User: The target is a KTSC domain-containing protein: MNPIDLVVTVCALLSPATCEEQHLVFNYAGSPTQCAMAAPPYIAQWVGDHPKWQAVRWRCEYPHPNDKA

The starting nanobody, numbered sequentially along its chain, is: QVQLQESGGGLVQPGGSLRLSCAASGFTFNLVKMSWVRQAPGEGREWVSSIYWSDGKAYYDDSVKGRFTIARDNVKNTLYLLMDSLKSDDTAVYYCTTTVENLARGEYDPVWGQGTQVTVSS

Folding the sequences together gives this model.
């Protein structure tokens, strides 16, 4: 079972230059490509709790252990 | 290419009601969330309400809760804002806005309407 990182770039609705990356890490049986195709419901859950933010883009990738470690 | 057109604004007395519409045209299968934002003369923009296209979950600013209702019609690709118990503080240009998802690119593209004027005066 492999963890996957759904990385969502979100920007403030009223200040579109203000952006952050949000990491939604969970166990997923599929590939990053399959994750990216299935991502909108997970993104909707986060954005549903943050109505003043909009999602701009996303990707899925295998999490990289902390490079500093 | 998605385009948004607001309508339904006008002059109304305090305590009155209006229904705003935002018609979406173009390819709309990729809509994610639609929002109403308003701007009074000489003031900054204020978020009013949002609805998620996929599940219909709706959110409201505290200043409009209980008075405004956001709704969608997936067949007509039209967003509504039903405004009741209007106050002078609700006077503003009302804009609808959305983002259009592109699953192949993993991106959302923002779209804004032109706005419709709502004036509440006694």
């Amino acid at each position: 079972m492999n963890p996957i990182d759904l990385v969502v770039t979100v920007c403030a609705l009223l200040s579109p230059a203000t952006c952050e990356e949000q990491h939604l890490v969970f166990n997923y049986a599929g590939s990053p490509t399959q994750c990216a195709m299935a991502a909108p419901p997970y993104i909707a859950q986060w954005v549903g709790d943050h109505p003043k933010w909009q999602a701009v883009r996303w990707r899925c990738e295998y999490p990289h252990p902390n490079d500093k470690a | 290419q998605v385009q948004l057109q607001e309508s339904g604004g006008g002059l109304v007395q305090p305590g009155g009601s209006l229904r705003l519409s935002c018609a979406a045209s173009g390819f709309t299968f990729n809509l994610v969330k639609m929002s109403w934002v308003r701007q009074a003369p000489g003031e900054g923009r204020e978020w009013v309400s949002s609805i998620y296209w996929s599940d219909g979950k709706a959110y409201y600013d505290d200043s409009v809760k209980g008075r405004f209702t956001i709704a969608r019609d997936n067949v007509k690709n039209t967003l509504y804002l039903l405004m009741d118990s209007l106050k002078s503080d609700d006077t503003a240009v009302y804009y609808c806005t959305t983002t259009v998802e592109n699953l192949a690119r993993g991106e959302y593209d923002p779209v804004w309407g032109q706005g419709t004027q709502v004036t509440v005066s006694s």

Advisor: All structures and binding effects described here are computed predictions, not laboratory measurements.

User: Binder Tyr108, in CDR3, rests against target Ile43, Ala55, Val56 and Trp58, with a backbone-to-backbone hydrogen bond to Val56. Would p.Tyr108Gln make the nanobody bind any differently?

Advisor: Yes, it is predicted to bind far more weakly. No reliable binding pose emerges, but glutamine is probably too small and polar for this hydrophobic patch. The starting design remains the reference, on which the next variant is built.

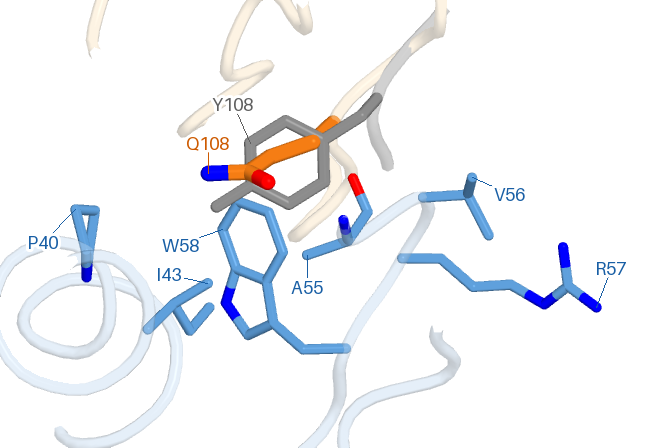
The p.Tyr108Gln site, with the old side chain gray, the new one orange and target residues, including Ile43, Val56 and Trp58, blue. Throughout, dashed lines are the polar contacts of just the one model drawn; some don't hold up in repeat predictions, and the text doesn't count them.

User: How does p.Tyr108Met look against that same patch?

Advisor: Poor; predicted binding deteriorates, and the reference stands. The pose is again uncertain. Methionine is hydrophobic, which may explain why it costs less than glutamine.

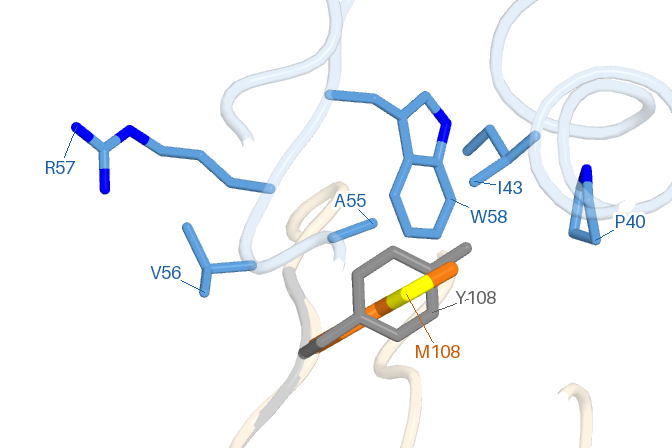
The p.Tyr108Met site with target Ile43, Ala55, Val56 and Trp58.

User: Binder Tyr59, in CDR2, touches target Gly48 and Pro51 and hydrogen-bonds to the Gly48 backbone. What verdict would you give p.Tyr59Asp?

Advisor: Favourable; computed binding goes up, and this variant becomes the reference. Aspartate keeps only the Pro51 contact, so the contacts do not explain the gain.

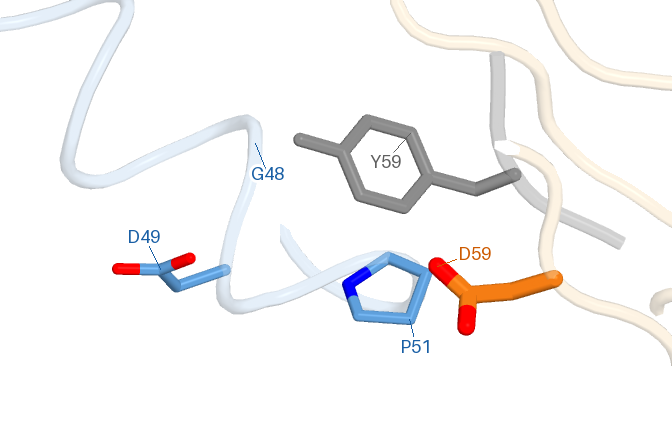
The p.Tyr59Asp site with target Gly48, Asp49 and Pro51.

User: Binder Asn102, in CDR3, only grazes target Trp58. Is p.Asn102Asp likely to hurt the interaction?

Advisor: No, it is expected to stay about the same, and the reference keeps asparagine. Aspartate also just brushes Trp58, probably too peripherally for its charge to matter.

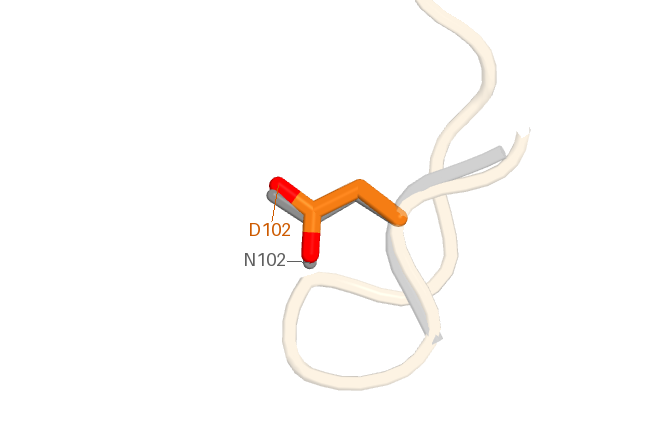
The p.Asn102Asp site, with no target residue near enough to draw.

User: Binder Val32, in CDR1, sits against target Ala44. Would p.Val32Phe change binding relative to the reference?

Advisor: No, the predictions show essentially no difference, so valine stays. Phenylalanine makes no consistent target contact, suggesting that the Ala44 contact contributes little.

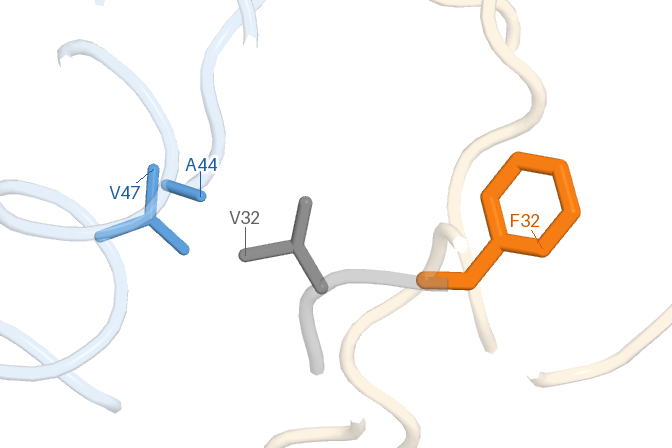
The p.Val32Phe site with target Ala44 and Val47.

User: Next door, binder Lys33 lies against target Val47 and hydrogen-bonds to the backbones of Pro51 and Trp53. How does p.Lys33Leu look?

Advisor: Very poor; modelled binding deteriorates sharply, and lysine stays. The variant cannot be placed with confidence. Lysine's ammonium group can donate hydrogen bonds to several backbone carbonyls at once, so leucine probably removes an anchor.

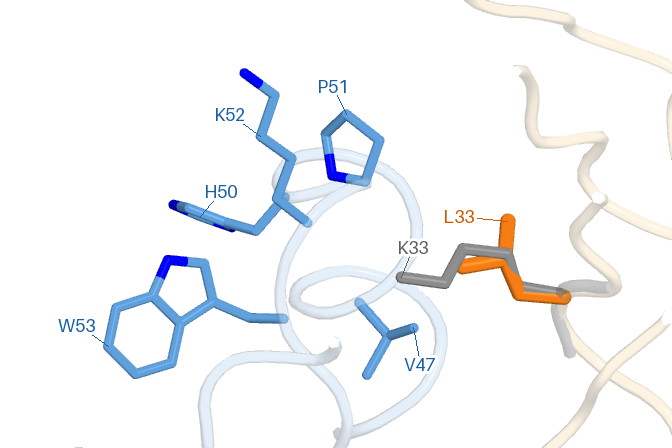
The p.Lys33Leu variant laid onto the reference pose, with target Val47, Pro51 and Trp53.

User: Binder Gly106, in CDR3, makes only a main-chain hydrogen bond with target Trp58. What is your verdict on p.Gly106Lys?

Advisor: Favourable; predicted binding rises, and Lys106 joins Asp59 in the reference. The hydrogen bond persists, and the side chain now lies against target Ala36 and Trp58. Its long hydrocarbon stem probably covers surface that glycine leaves bare.

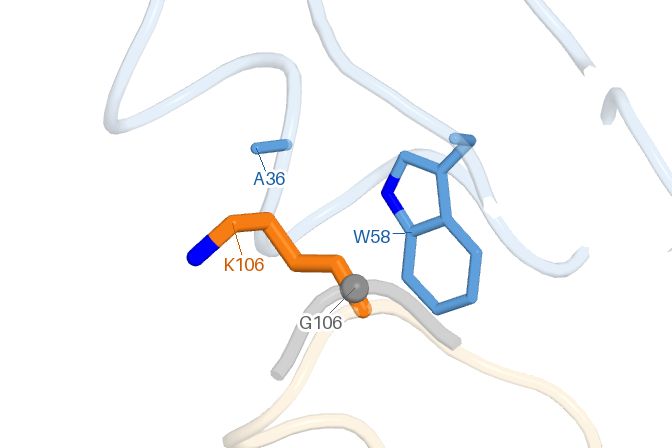
The p.Gly106Lys site with target Ala36 and Trp58.

User: Binder Tyr108 still contacts target Ile43, Ala55, Val56 and Trp58. Is p.Tyr108Trp likely to hurt?

Advisor: Yes, it is predicted to hurt badly, and the reference is unchanged. There is no dependable pose to inspect. Being aromatic appears insufficient, perhaps because the double ring is too bulky for the space.

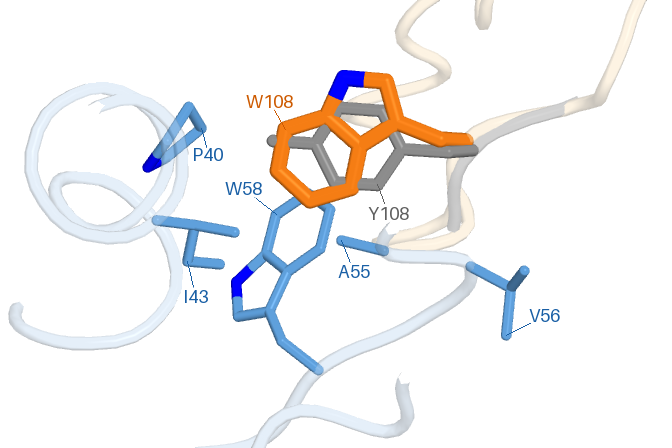
The p.Tyr108Trp site with target Ile43, Ala55, Val56 and Trp58.

User: Would p.Tyr108Val, facing those same residues, bind any differently from the reference?

Advisor: Yes, far more weakly in the predictions, so tyrosine stays. No convincing pose forms here either. Valine is hydrophobic but likely too short to span the patch.

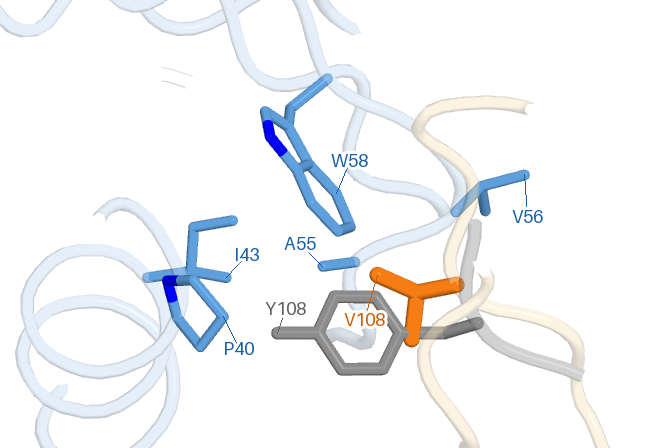
The p.Tyr108Val site with target Ile43, Ala55, Val56 and Trp58.

User: Binder Lys106 touches target Ala36 and Trp58. How does p.Lys106Ile look?

Advisor: Poor; computed binding weakens, and lysine is retained. Isoleucine keeps the backbone hydrogen bond and packing with Trp58 but loses Ala36, suggesting that this shorter, branched side chain lacks the reach.

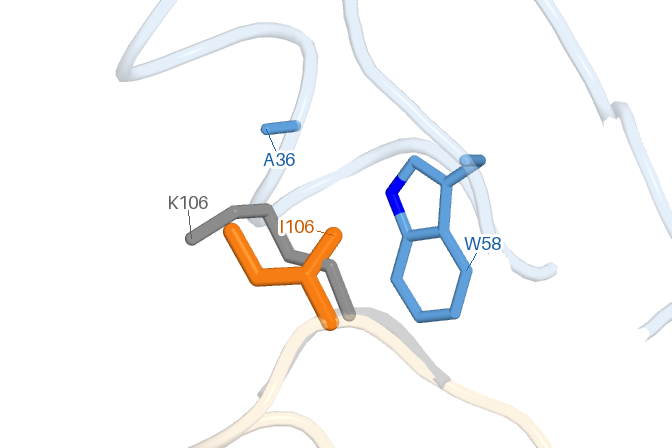
The p.Lys106Ile site with target Ala36 and Trp58.

User: What verdict would you give p.Lys106Phe, replacing the same lysine?

Advisor: Neutral; predicted binding is flat, so the reference keeps lysine. Phenylalanine preserves the backbone bond, touches target Ala36 and Trp58, and adds Met37. Reaching across to Ala36 seems to matter more than carrying a positive charge.

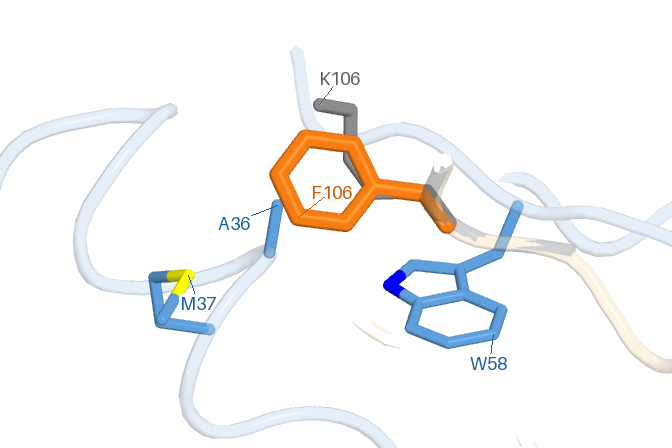
The p.Lys106Phe site with target Ala36, Met37 and Trp58.

User: With Asp59 and Lys106 in the binder, its Tyr108 has the same contacts as at the start. Is p.Tyr108Met likely to hurt in this background?

Advisor: Yes, it is still expected to weaken binding and is not carried forward. This time methionine is modelled touching target Ile43, Ala55, Val56 and Trp58, with the Val56 backbone bond intact. The partners are tyrosine's own, so they do not explain the loss; a flexible chain may fill the space less well than a flat ring.

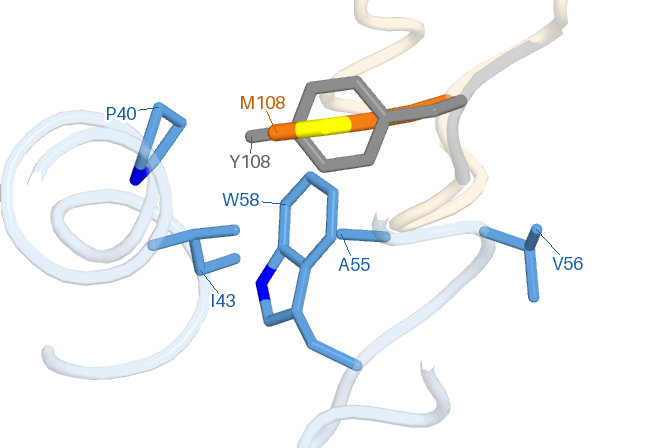
The p.Tyr108Met site with target Pro40, Ile43, Ala55, Val56 and Trp58.

User: Binder Asp59 touches only target Pro51. Would p.Asp59Met make any difference?

Advisor: No, modelled binding is essentially the same, and aspartate stays. Methionine also rests on Pro51, which suggests that a negative charge is not required here.

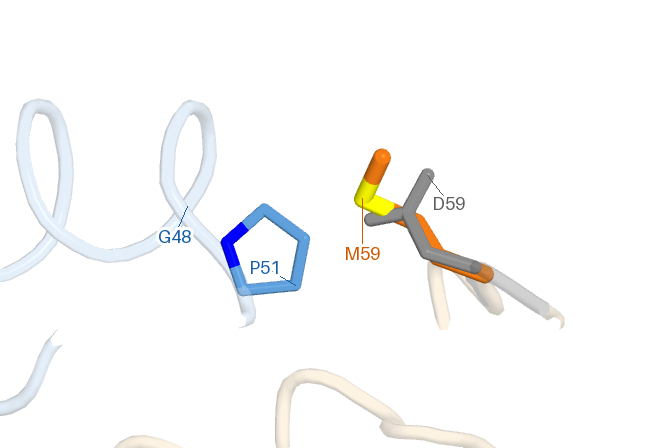
The p.Asp59Met site with target Gly48 and Pro51.

User: Binder Tyr52, in CDR2, contacts target Gly48 and hydrogen-bonds to its backbone. How does p.Tyr52Arg look?

Advisor: Promising; predicted binding improves, making this the new reference. Arginine still touches Gly48, but hydrogen-bonds to the backbone of target Gln45 and forms a salt bridge with target Asp49. Binder Lys33 also gains a hydrogen bond to the backbone of target Val47. Charge pairing is a plausible cause, perhaps helped by these new bonds.

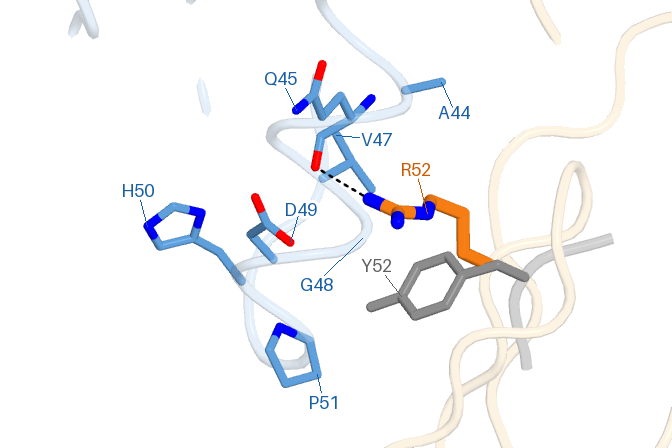
The p.Tyr52Arg site with target Gln45, Val47, Gly48 and Asp49.

User: Binder Pro110, in CDR3, makes only glancing contact with target Gln54. What is the verdict on p.Pro110Ser?

Advisor: Neutral; computed binding is flat, and proline stays. Serine meets Gln54 just as lightly, so this position seems to add little to the interface.

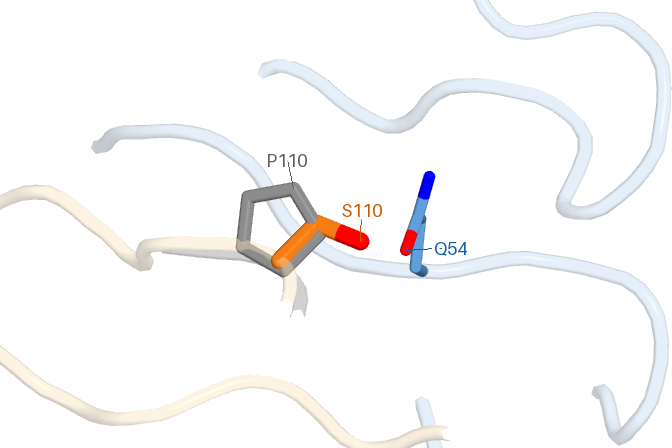
The p.Pro110Ser site with target Gln54.

User: Binder Tyr108 continues to cover target Ile43, Ala55, Val56 and Trp58. Is p.Tyr108Arg likely to hurt?

Advisor: Yes, the predicted loss is large, and the reference holds. Arginine keeps the Val56 backbone bond and touches Val56 and Trp58, but loses Ile43 and Ala55. Its charged tip probably suits this nonpolar surface poorly.

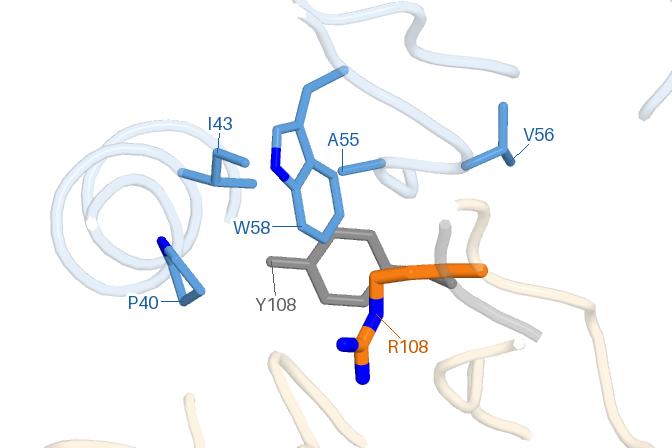
The p.Tyr108Arg site with target Ile43, Ala55, Val56 and Trp58.

User: Binder Asp59 still rests on target Pro51. Would p.Asp59Tyr, restoring the starting residue, change binding?

Advisor: No, it is predicted to bind about equally, so aspartate stays. Tyrosine touches target Gly48, Asp49 and Pro51 and hydrogen-bonds to Asp49 and the Gly48 backbone, while binder Lys57 gains a salt bridge with Asp49. These extra contacts bring no clear benefit. Aspartate's earlier advantage over tyrosine may depend on the rest of the binder, which now carries Arg52 and Lys106.

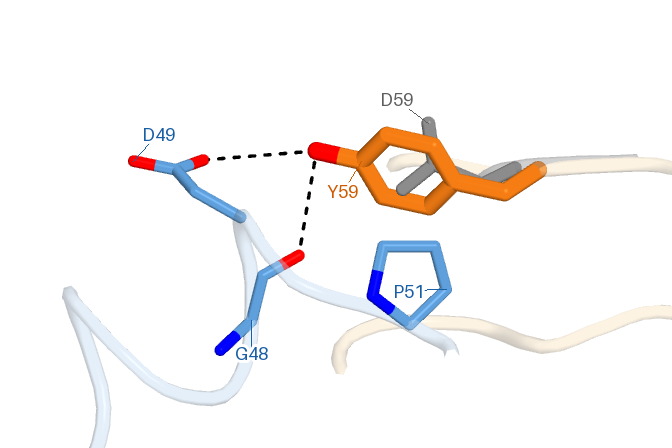
The p.Asp59Tyr site with target Gly48, Asp49 and Pro51.

User: Binder Lys106 still spans target Ala36 and Trp58. How does p.Lys106Pro look?

Advisor: Poor; modelled binding deteriorates, and lysine stays. Proline retains the backbone bond and contact with Trp58 but misses Ala36. Binder Leu103 also loses its contacts with target Met37, Pro40 and Trp58, suggesting that proline's constrained backbone reshapes CDR3.

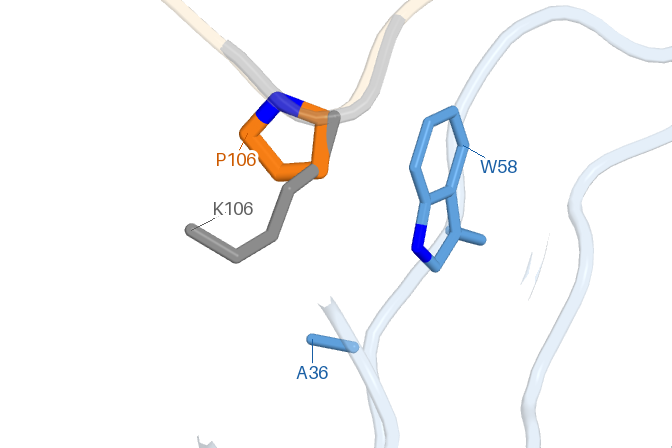
The p.Lys106Pro site with target Ala36 and Trp58.

User: Which design is best overall?

Advisor: The variant carrying p.Tyr52Arg + p.Tyr59Asp + p.Gly106Lys is predicted to bind far better than the start, with moderate confidence in its modelled interface. Its sequence is: QVQLQESGGGLVQPGGSLRLSCAASGFTFNLVKMSWVRQAPGEGREWVSSIRWSDGKADYDDSVKGRFTIARDNVKNTLYLLMDSLKSDDTAVYYCTTTVENLARKEYDPVWGQGTQVTVSS

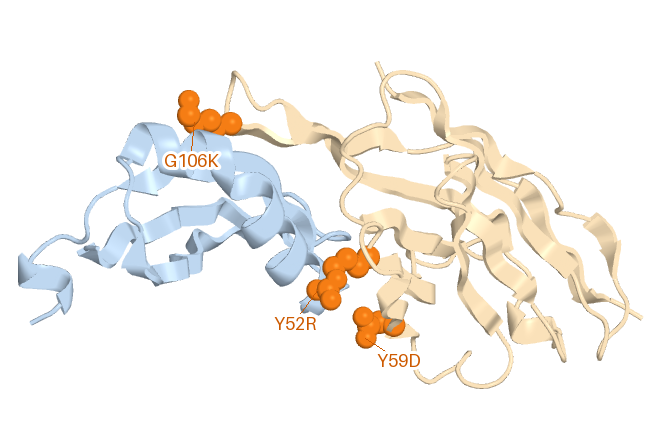
The whole final complex, with the target pale blue, the binder pale orange and the side chains that differ from the start as orange spheres.

User: What does this target want from a binder?

Advisor: The predictions favour two anchors. One is binder Tyr108, whose ring covers target Ile43, Ala55, Val56 and Trp58 while its backbone pairs with the target strand at Val56. The other is binder Lys33, hydrogen-bonding to the target backbone at Val47, His50, Pro51 and Trp53.

Around these, they favour arginine at binder position 52, paired with target Asp49, and a side chain at 106 that reaches both target Ala36 and Trp58, as lysine and phenylalanine do. Binder Leu103 adds hydrophobic contact nearby, though no substitution tests it directly. Aspartate suits binder position 59 without appearing essential, and positions 32, 102 and 110 each tolerate the one substitution tried.

The predictions argue against replacing Tyr108, even with another aromatic or hydrophobic residue, against removing the hydrogen-bonding tip of Lys33, and against glycine, isoleucine or proline at 106.